# Editing an antibody Fv against a minor capsid protein

The target was a minor capsid protein, or possibly one domain of it: MAVFPDIRWPIYPIQESTPDISYKGQVENMTLITRKKTTKARRTYSVGYKLPTADYYKLRAFYDEVNCSGVFDWVHPETRETLNVRFADQLDFAANDYGVWMGTVKLQEV

The starting Fv was: VH: EVQLVESGGGLVQPGGSLRLSCAASGFSIYDDAIHWVRQAPGKGLEWVAYISTRNRYTSYADSVKGRFTISADTSKNTAYLQMNSLRAEDTAVYYCAREPRGYDVDLVNALDYWGQGTLVTVSS VL: DIQMTQSPSSLSASVGDRVTITCRASQSIDDELAWYQQKPGKAPKLLIYSASRLRSGVPSRFSGSRSGTDFTLTISSLQPEDFATYYCQQKDLSNIVTFGQGTKVEIK

Here is the predicted structure of the unmutated complex.
């Protein structure tokens, strides 16, 4: 099982999105009816990082290996829960003057 | 003051087992990585393993994979190296050492504090 | 895995000499190299990290430099307390750590 690279701690804020998994319909008398879908909600996370170049290269190499299709374990920095996730989007990092990279990692629960 | 103190070394027969302890003070082993590095008598330094507890990450040298297990108990601020299926070539002084990890991005990929070492002798 | 080739394996020098020790990485490691000093019966001591950054409290006669995959530790004017064994160390992108085999600096 692949594991997220061992790099510096993320910075705040950490954004979590929980999708609406309800079915919605309209029946007689214009009443809105909802029910919960049978599938588990797959949350997404947007996580900021401030990394020295050495850590960014570890993250980039890992992204190149697994891309958005590979699944890996990631430890949520706030809840400390190990989550099974994949990358949800491209890496967007910018290099700063002093060998420091800043950017966002987007992850989706499997 | 940052300190690391190894213990648990001794004489063991080939095929035996031993557990080393690395008691840390002055920092939290939850936050910083702990490495084991060994040195056979008259030889150079050989990296063995490390653990990053916050990231639930472990890494092992090929020479010990499958035989050694690194772990940590944050409530005791102590890291452990469980050594199984010991061989004569595992005879060495075993050091534990800290790799700082927190928000400070200045010191990278280096071991800033080391313990005094504990001797493991594997001999029939 | 990345191999670190350290040279020379030993050298003899006098107090006041300029001493140069080299490590070569088998592939690019950027600036991710550390240097350690070890005296007999003692644990290693970090001198330099990130190829050229001097650890706080380490004398300024120690310096590190990089040219491609070749890394150099220089002691500009050797002192009696500098007779020791020196090791280079790197940590690769897969978090595997490798030390050079060491260079023993002896009194001439």

All structures and binding changes were computed, and none was measured at the bench. H: and L: mark the binder's heavy and light chains, target residues carry no prefix, and numbering is sequential along each chain.

In the starting pose, CDR-H2 and H:R101 surrounded D6, all three heavy-chain loops touched W9, and H:Y30 and H:R56 reached R80. CDR-H3 also lay against R8 and P52, while the light chain met the helix carrying A54, Y57 and K58. Each candidate was built on and compared with the baseline, the best design so far.

## 1. H:V105N and H:N109S

In CDR-H3, H:V105 rested on P52 and H:N109 hydrogen-bonded to K58. The pair of edits was flagged as probably indistinguishable from the baseline in predicted binding, and was not kept. H:N105 only grazed K50, and H:S109 only grazed R8. A new backbone hydrogen bond between H:R101 and W9 may have offset the lost contacts.

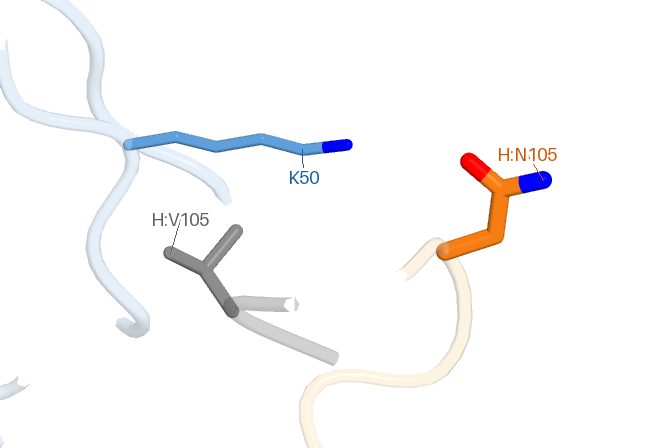
H:V105N near K50, with the old binder laid onto the new pose, the old side chain gray, the new one orange and the target blue. These views use one predicted model apiece and draw its polar contacts as dashes; the text follows the consensus of the predictions, so the two can differ.

## 2. H:N55R and H:Y103I

H:N55 in CDR-H2 hydrogen-bonded to D6 and the I7 backbone, while H:Y103 in CDR-H3 lay against W9. Relative to the baseline, the edits made a far poorer predicted binder and were dropped. No reliable pose emerged. Arginine may have been too long for the asparagine's site, but the two effects could not be separated.

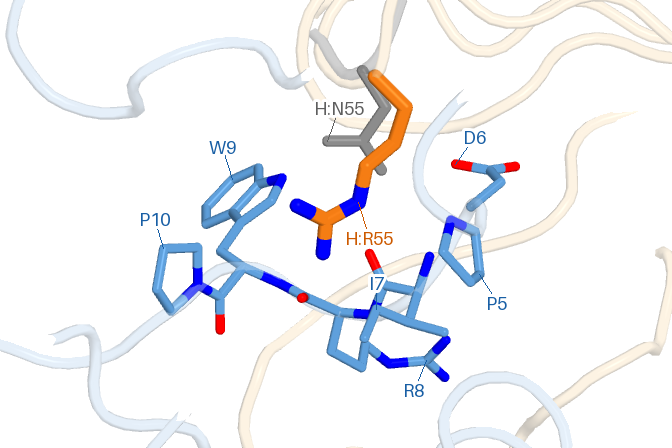
H:N55R laid onto the earlier pose, beside target residues P5 through P10.

## 3. H:N55A and H:R101L

H:N55 bonded to D6 and I7, and H:R101 in CDR-H3 held D6 by a salt bridge and a hydrogen bond to its backbone. The expected effect on affinity was strongly detrimental, so the baseline stayed. The candidate could not be placed with confidence. Neither new side chain could hydrogen-bond, which plausibly left D6 short of partners.

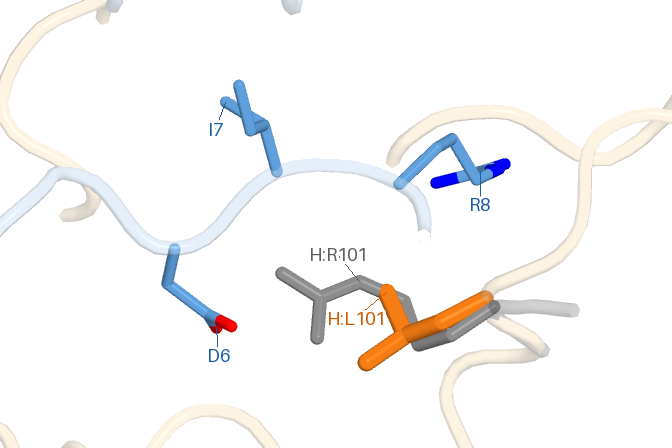
H:R101L laid onto the earlier pose, with D6, I7 and R8.

## 4. L:K91D

L:K91 in CDR-L3 sat near K58, another positive charge. Judged against the baseline, the edit conferred essentially no change in predicted binding and was not kept. The aspartate formed a salt bridge with K58, but H:N109 lost its hydrogen bond to that lysine and other heavy-chain contacts shifted. Gains and losses may have cancelled.

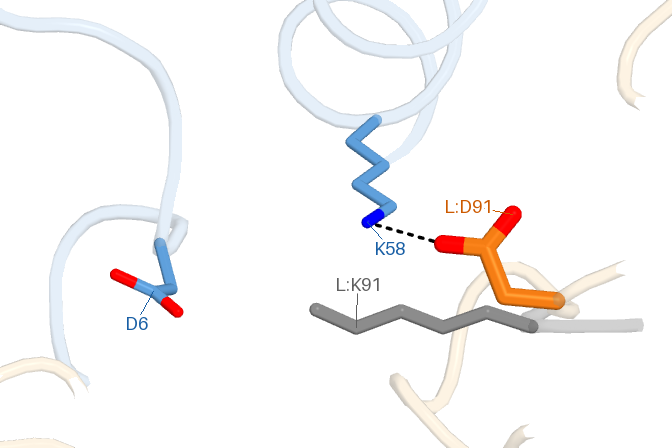
L:K91D with D6 and K58.

## 5. H:G102V and H:Y103M

In CDR-H3, H:G102 brushed R8 and W9, and H:Y103 leaned on W9. Per the model, binding moved downward from the baseline, and both edits were discarded. H:V102 found no consistent contact, and H:M103 only skimmed R8. Either lost aromatic packing or lost glycine flexibility could have been responsible.

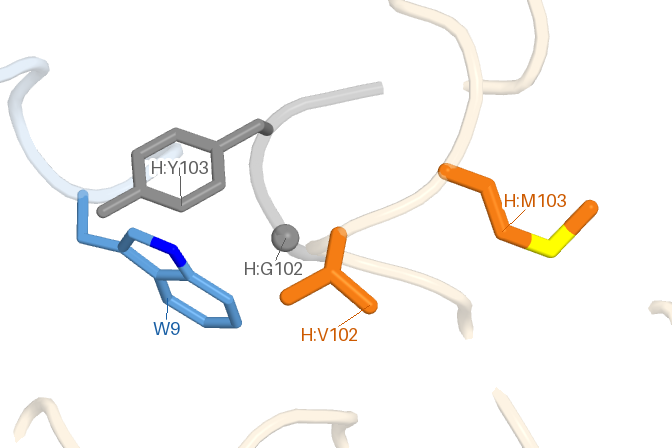
H:G102V and H:Y103M near W9, with the old binder laid onto the new pose.

## 6. H:S52Y

H:S52 in CDR-H2 hydrogen-bonded to D6. The edit was flagged as probably far looser than the baseline in modelled binding, and was dropped. The pose was uncertain. Tyrosine retained a hydroxyl, but its bulky ring probably could not fit where serine had met D6.

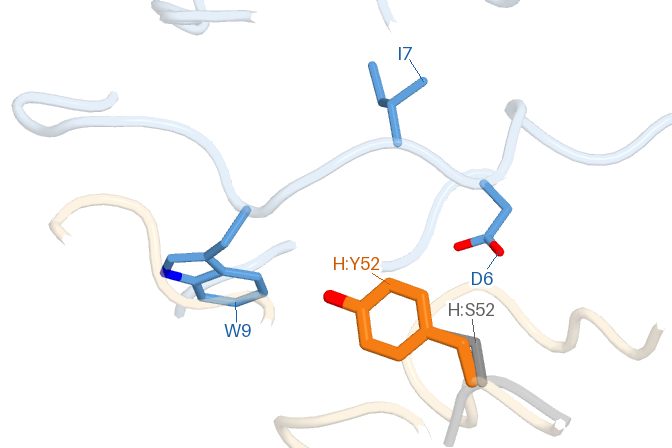
H:S52Y with D6, I7 and W9.

## 7. H:R54L and L:E32W

H:R54 in CDR-H2 lay on W9, and L:E32 in CDR-L1 touched A54. Relative to the baseline, the edits made a better predicted binder, and both were carried forward.

H:L54 kept the W9 contact, and its backbone and that of H:T53 hydrogen-bonded to R80. L:W32 spread across T53, A54 and Y57, although H:N109 lost its bond to K58. Removing a positive charge near R80 and covering more of the helix could each have helped, but neither edit was tested alone.

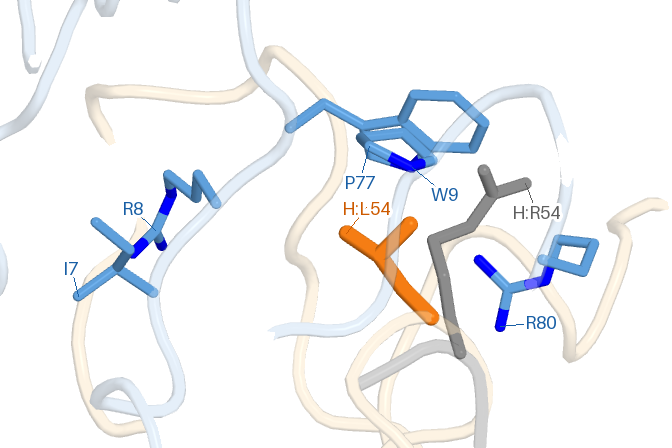
H:R54L with I7, R8, W9, P77 and R80.

## 8. H:Y57E and H:P100K

H:Y57 in CDR-H2 rested against D6, and the backbone of H:P100 in CDR-H3 hydrogen-bonded to R8. The expected effect on affinity was severely detrimental, and neither edit was retained. With no trustworthy pose, the cause remained a guess: glutamate near D6 and lysine near R8 each risked repulsion between like charges.

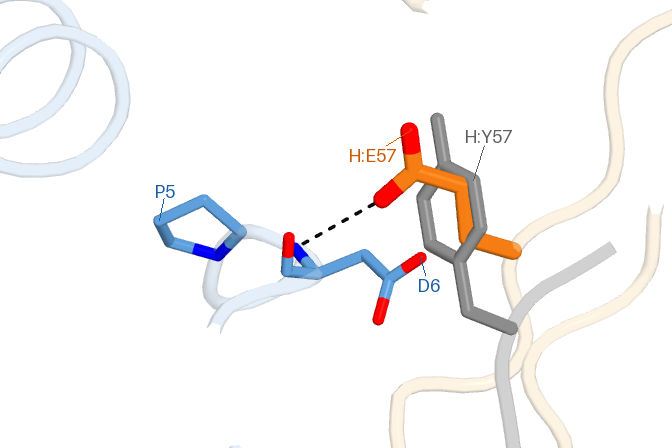
H:Y57E with P5 and D6.

## 9. H:D31E

H:D31 in CDR-H1 made only glancing contact with W9. Judged against the baseline, the edit conferred no appreciable change in computed binding and was set aside. The longer glutamate packed against W9, while H:R101 stopped packing against R8, possibly an even trade.

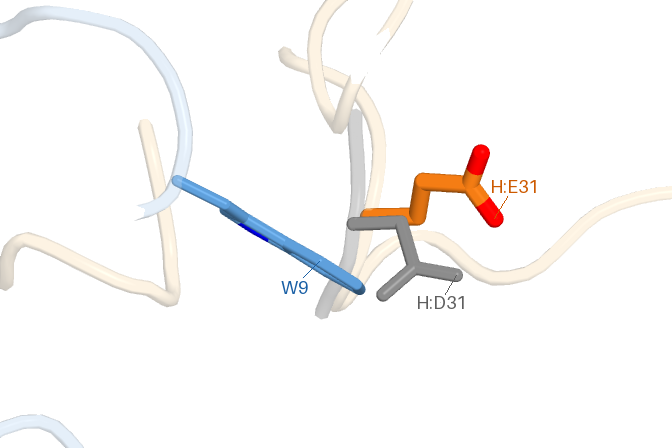
H:D31E beside W9.

## 10. H:Y57G and H:G102R

H:Y57 covered D6, and H:G102 shared a backbone-to-backbone hydrogen bond with W9. Per the model, binding moved sharply downward, and the baseline stood. H:G57 hardly reached D6, the H:R102 backbone bonded to R8 instead of W9, and H:L54 and H:R56 lost hydrogen bonds to R80. Losing the ring may have unsettled CDR-H2, though either edit could have contributed.

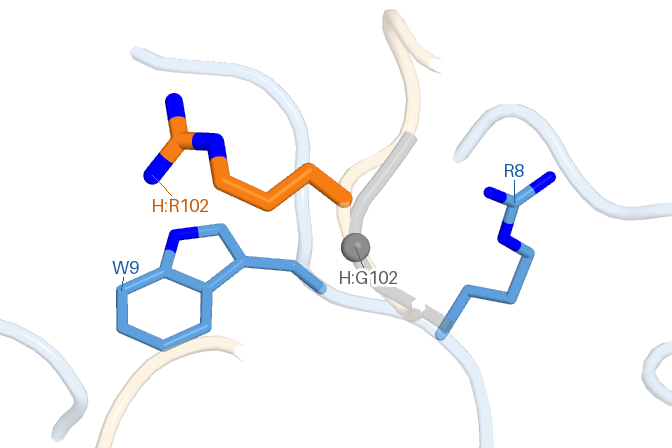
H:G102R with R8 and W9.

## 11. H:Y50K and H:G102Y

H:Y50 in CDR-H2 hydrogen-bonded to D6, and H:G102 paired with the W9 backbone. The prediction flagged this candidate as probably much looser than the baseline, and it was dropped. No dependable pose was found. Lysine's charge may have been a poor substitute for a well-placed hydroxyl, or tyrosine may have crowded CDR-H3.

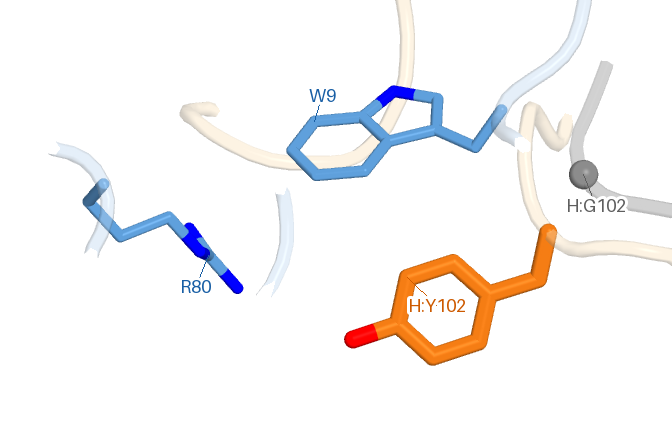
H:G102Y with W9 and R80.

## 12. H:Y57S

The H:Y57 ring lay against D6. Relative to the baseline, the edit made a far poorer predicted binder and was not kept. Serine still touched D6 and even hydrogen-bonded to it, while L:L93 lost contact with the target's Y57. These contacts did not explain so large a drop. Since glutamate and glycine here had also accompanied large losses, the ring itself probably mattered.

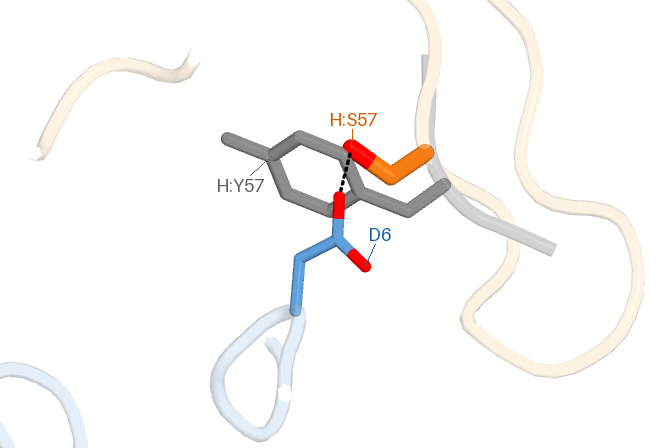
H:Y57S beside D6.

## 13. H:N55Y and H:Y103D

H:N55 hydrogen-bonded to D6 and I7, while H:Y103 touched W9 and bonded to the P10 backbone. The expected effect on affinity was highly detrimental, leaving the baseline unchanged. The candidate had no convincing pose. Loss of the asparagine's hydrogen bonds would fit every H:N55 replacement, but each came with a second edit.

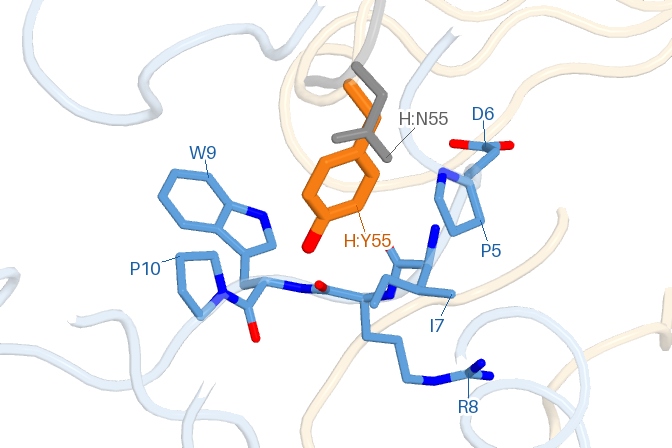
H:N55Y laid onto the earlier pose, beside target residues P5 through P10.

## 14. H:Y30M and H:D31E

In CDR-H1, H:Y30 packed against W9 and R80 and hydrogen-bonded to R80 and the P77 backbone, while H:D31 grazed W9. Judged against the baseline, the pair conferred improved predicted binding and was carried forward.

H:M30 kept the packing without those hydrogen bonds, and H:E31 settled against W9. H:D31E alone had been neutral on this same baseline, which pointed to methionine, by itself or together with glutamate. Its flexible, nonpolar side chain may have fitted W9 and R80 better than a rigid ring.

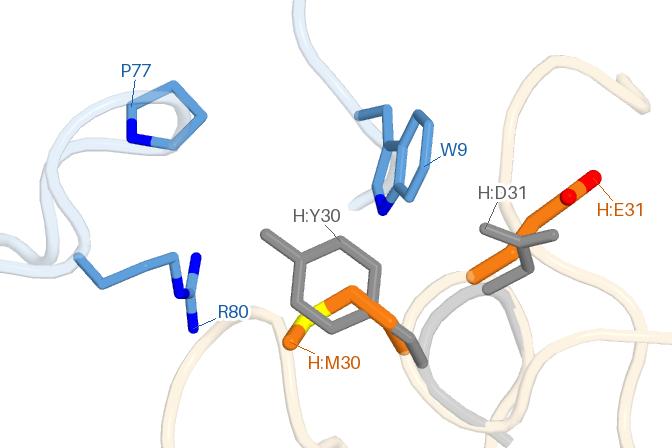
H:Y30M and H:D31E with W9, P77 and R80.

## 15. H:G102N

H:G102 bonded backbone to backbone with W9. Per the model, binding moved downward from the baseline, and the edit was discarded. The H:N102 backbone bonded to R8 instead. Together with the paired valine, arginine and tyrosine edits, this single change suggested that the loop needed glycine's small size or backbone freedom.

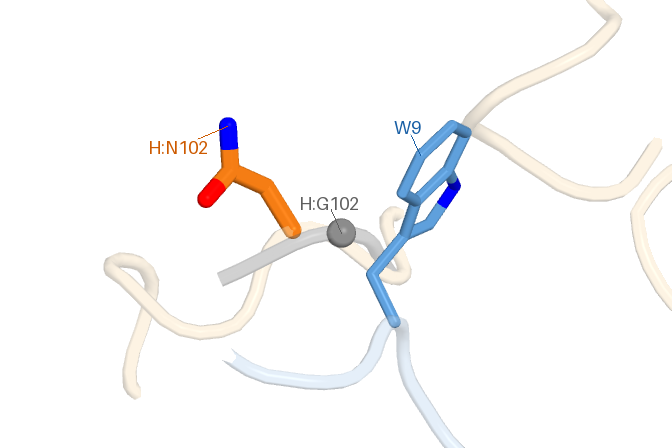
H:G102N beside W9.

## 16. H:S52K

The H:S52 hydroxyl bonded to D6. The edit was flagged as probably far looser than the baseline in predicted binding, and was dropped. The complex could not be modelled reliably. As with tyrosine, size was the likely obstacle, even with a charge complementary to D6.

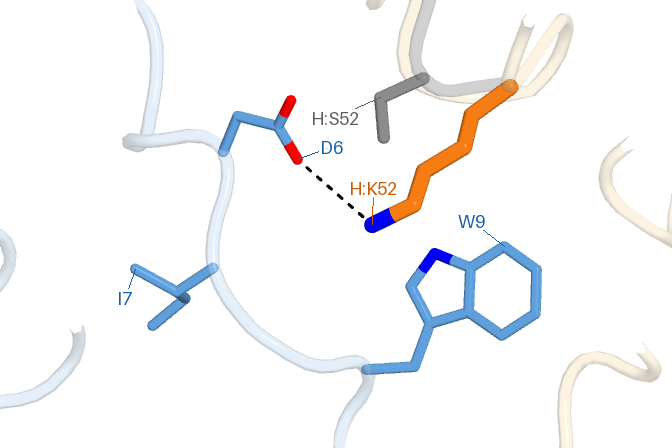
H:S52K with D6, I7 and W9.

## 17. H:V105S

H:V105 in CDR-H3 sat against K50, P52 and V100. Relative to the baseline, the edit made a better predicted binder and was kept.

The H:S105 backbone hydrogen-bonded to R8, H:D104 gained a salt bridge with K50, and H:E31 traded packing on W9 for a backbone hydrogen bond. H:Y103 left W9, and H:P100 lost its bond to R8. The small serine may have let the loop resettle. Polarity alone seemed an incomplete explanation, as asparagine had brought no gain, albeit with a second edit on an earlier baseline.

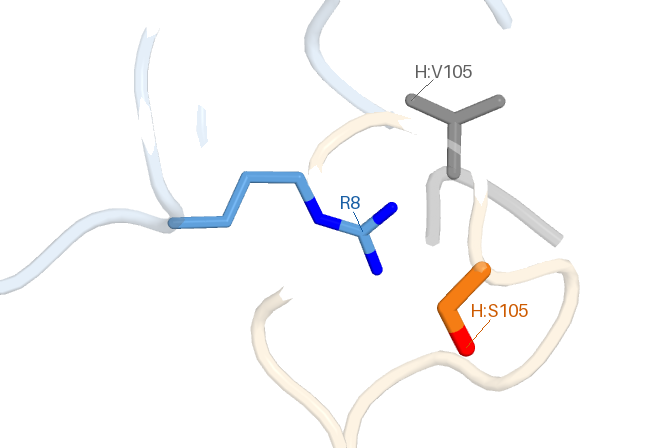
H:V105S near R8, with the old binder laid onto the new pose.

## The final design

Candidate 17 was the best overall, carrying H:Y30M, H:D31E, H:R54L, H:V105S and L:E32W. It had a confidently modelled interface and was predicted to bind far better than the start.

Its sequence was: VH: EVQLVESGGGLVQPGGSLRLSCAASGFSIMEDAIHWVRQAPGKGLEWVAYISTLNRYTSYADSVKGRFTISADTSKNTAYLQMNSLRAEDTAVYYCAREPRGYDSDLVNALDYWGQGTLVTVSS VL: DIQMTQSPSSLSASVGDRVTITCRASQSIDDWLAWYQQKPGKAPKLLIYSASRLRSGVPSRFSGSRSGTDFTLTISSLQPEDFATYYCQQKDLSNIVTFGQGTKVEIK

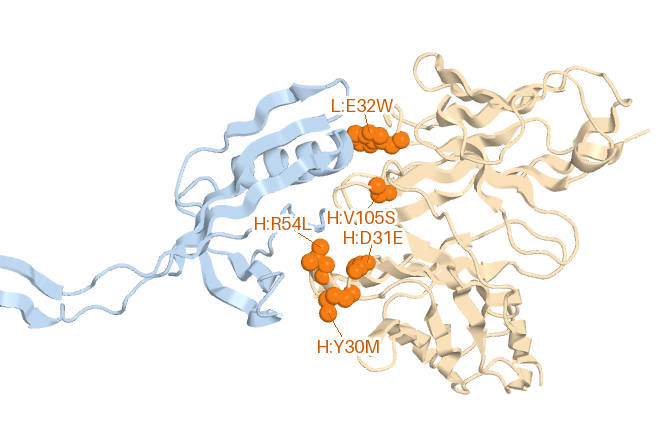
The final complex, with the target pale blue, the binder pale orange and side chains that differ from the start as orange spheres.

## What this target wants from a binder

The predictions favored preserving the group around D6: hydrogen bonds from H:Y50, H:S52 and H:N55, a salt bridge from H:R101, and the ring of H:Y57. Single edits supported the small serine and the aromatic ring most directly, while evidence for the others came from paired edits.

Along R8 and W9, they favored backbone hydrogen bonds from CDR-H3, with glycine at H:102, a small serine at H:105 and the acidic H:D104 reaching K50. Nonpolar side chains featured in both favorable pairs, with H:M30 and H:L54 near W9 and R80, and the broad L:W32 on the helix.

They disfavored bulk at H:52, losing the ring at H:57 and every side chain tried at H:102. Offering the target an opposite charge was not enough in itself, since it brought no predicted gain at L:91 and a large loss at H:52.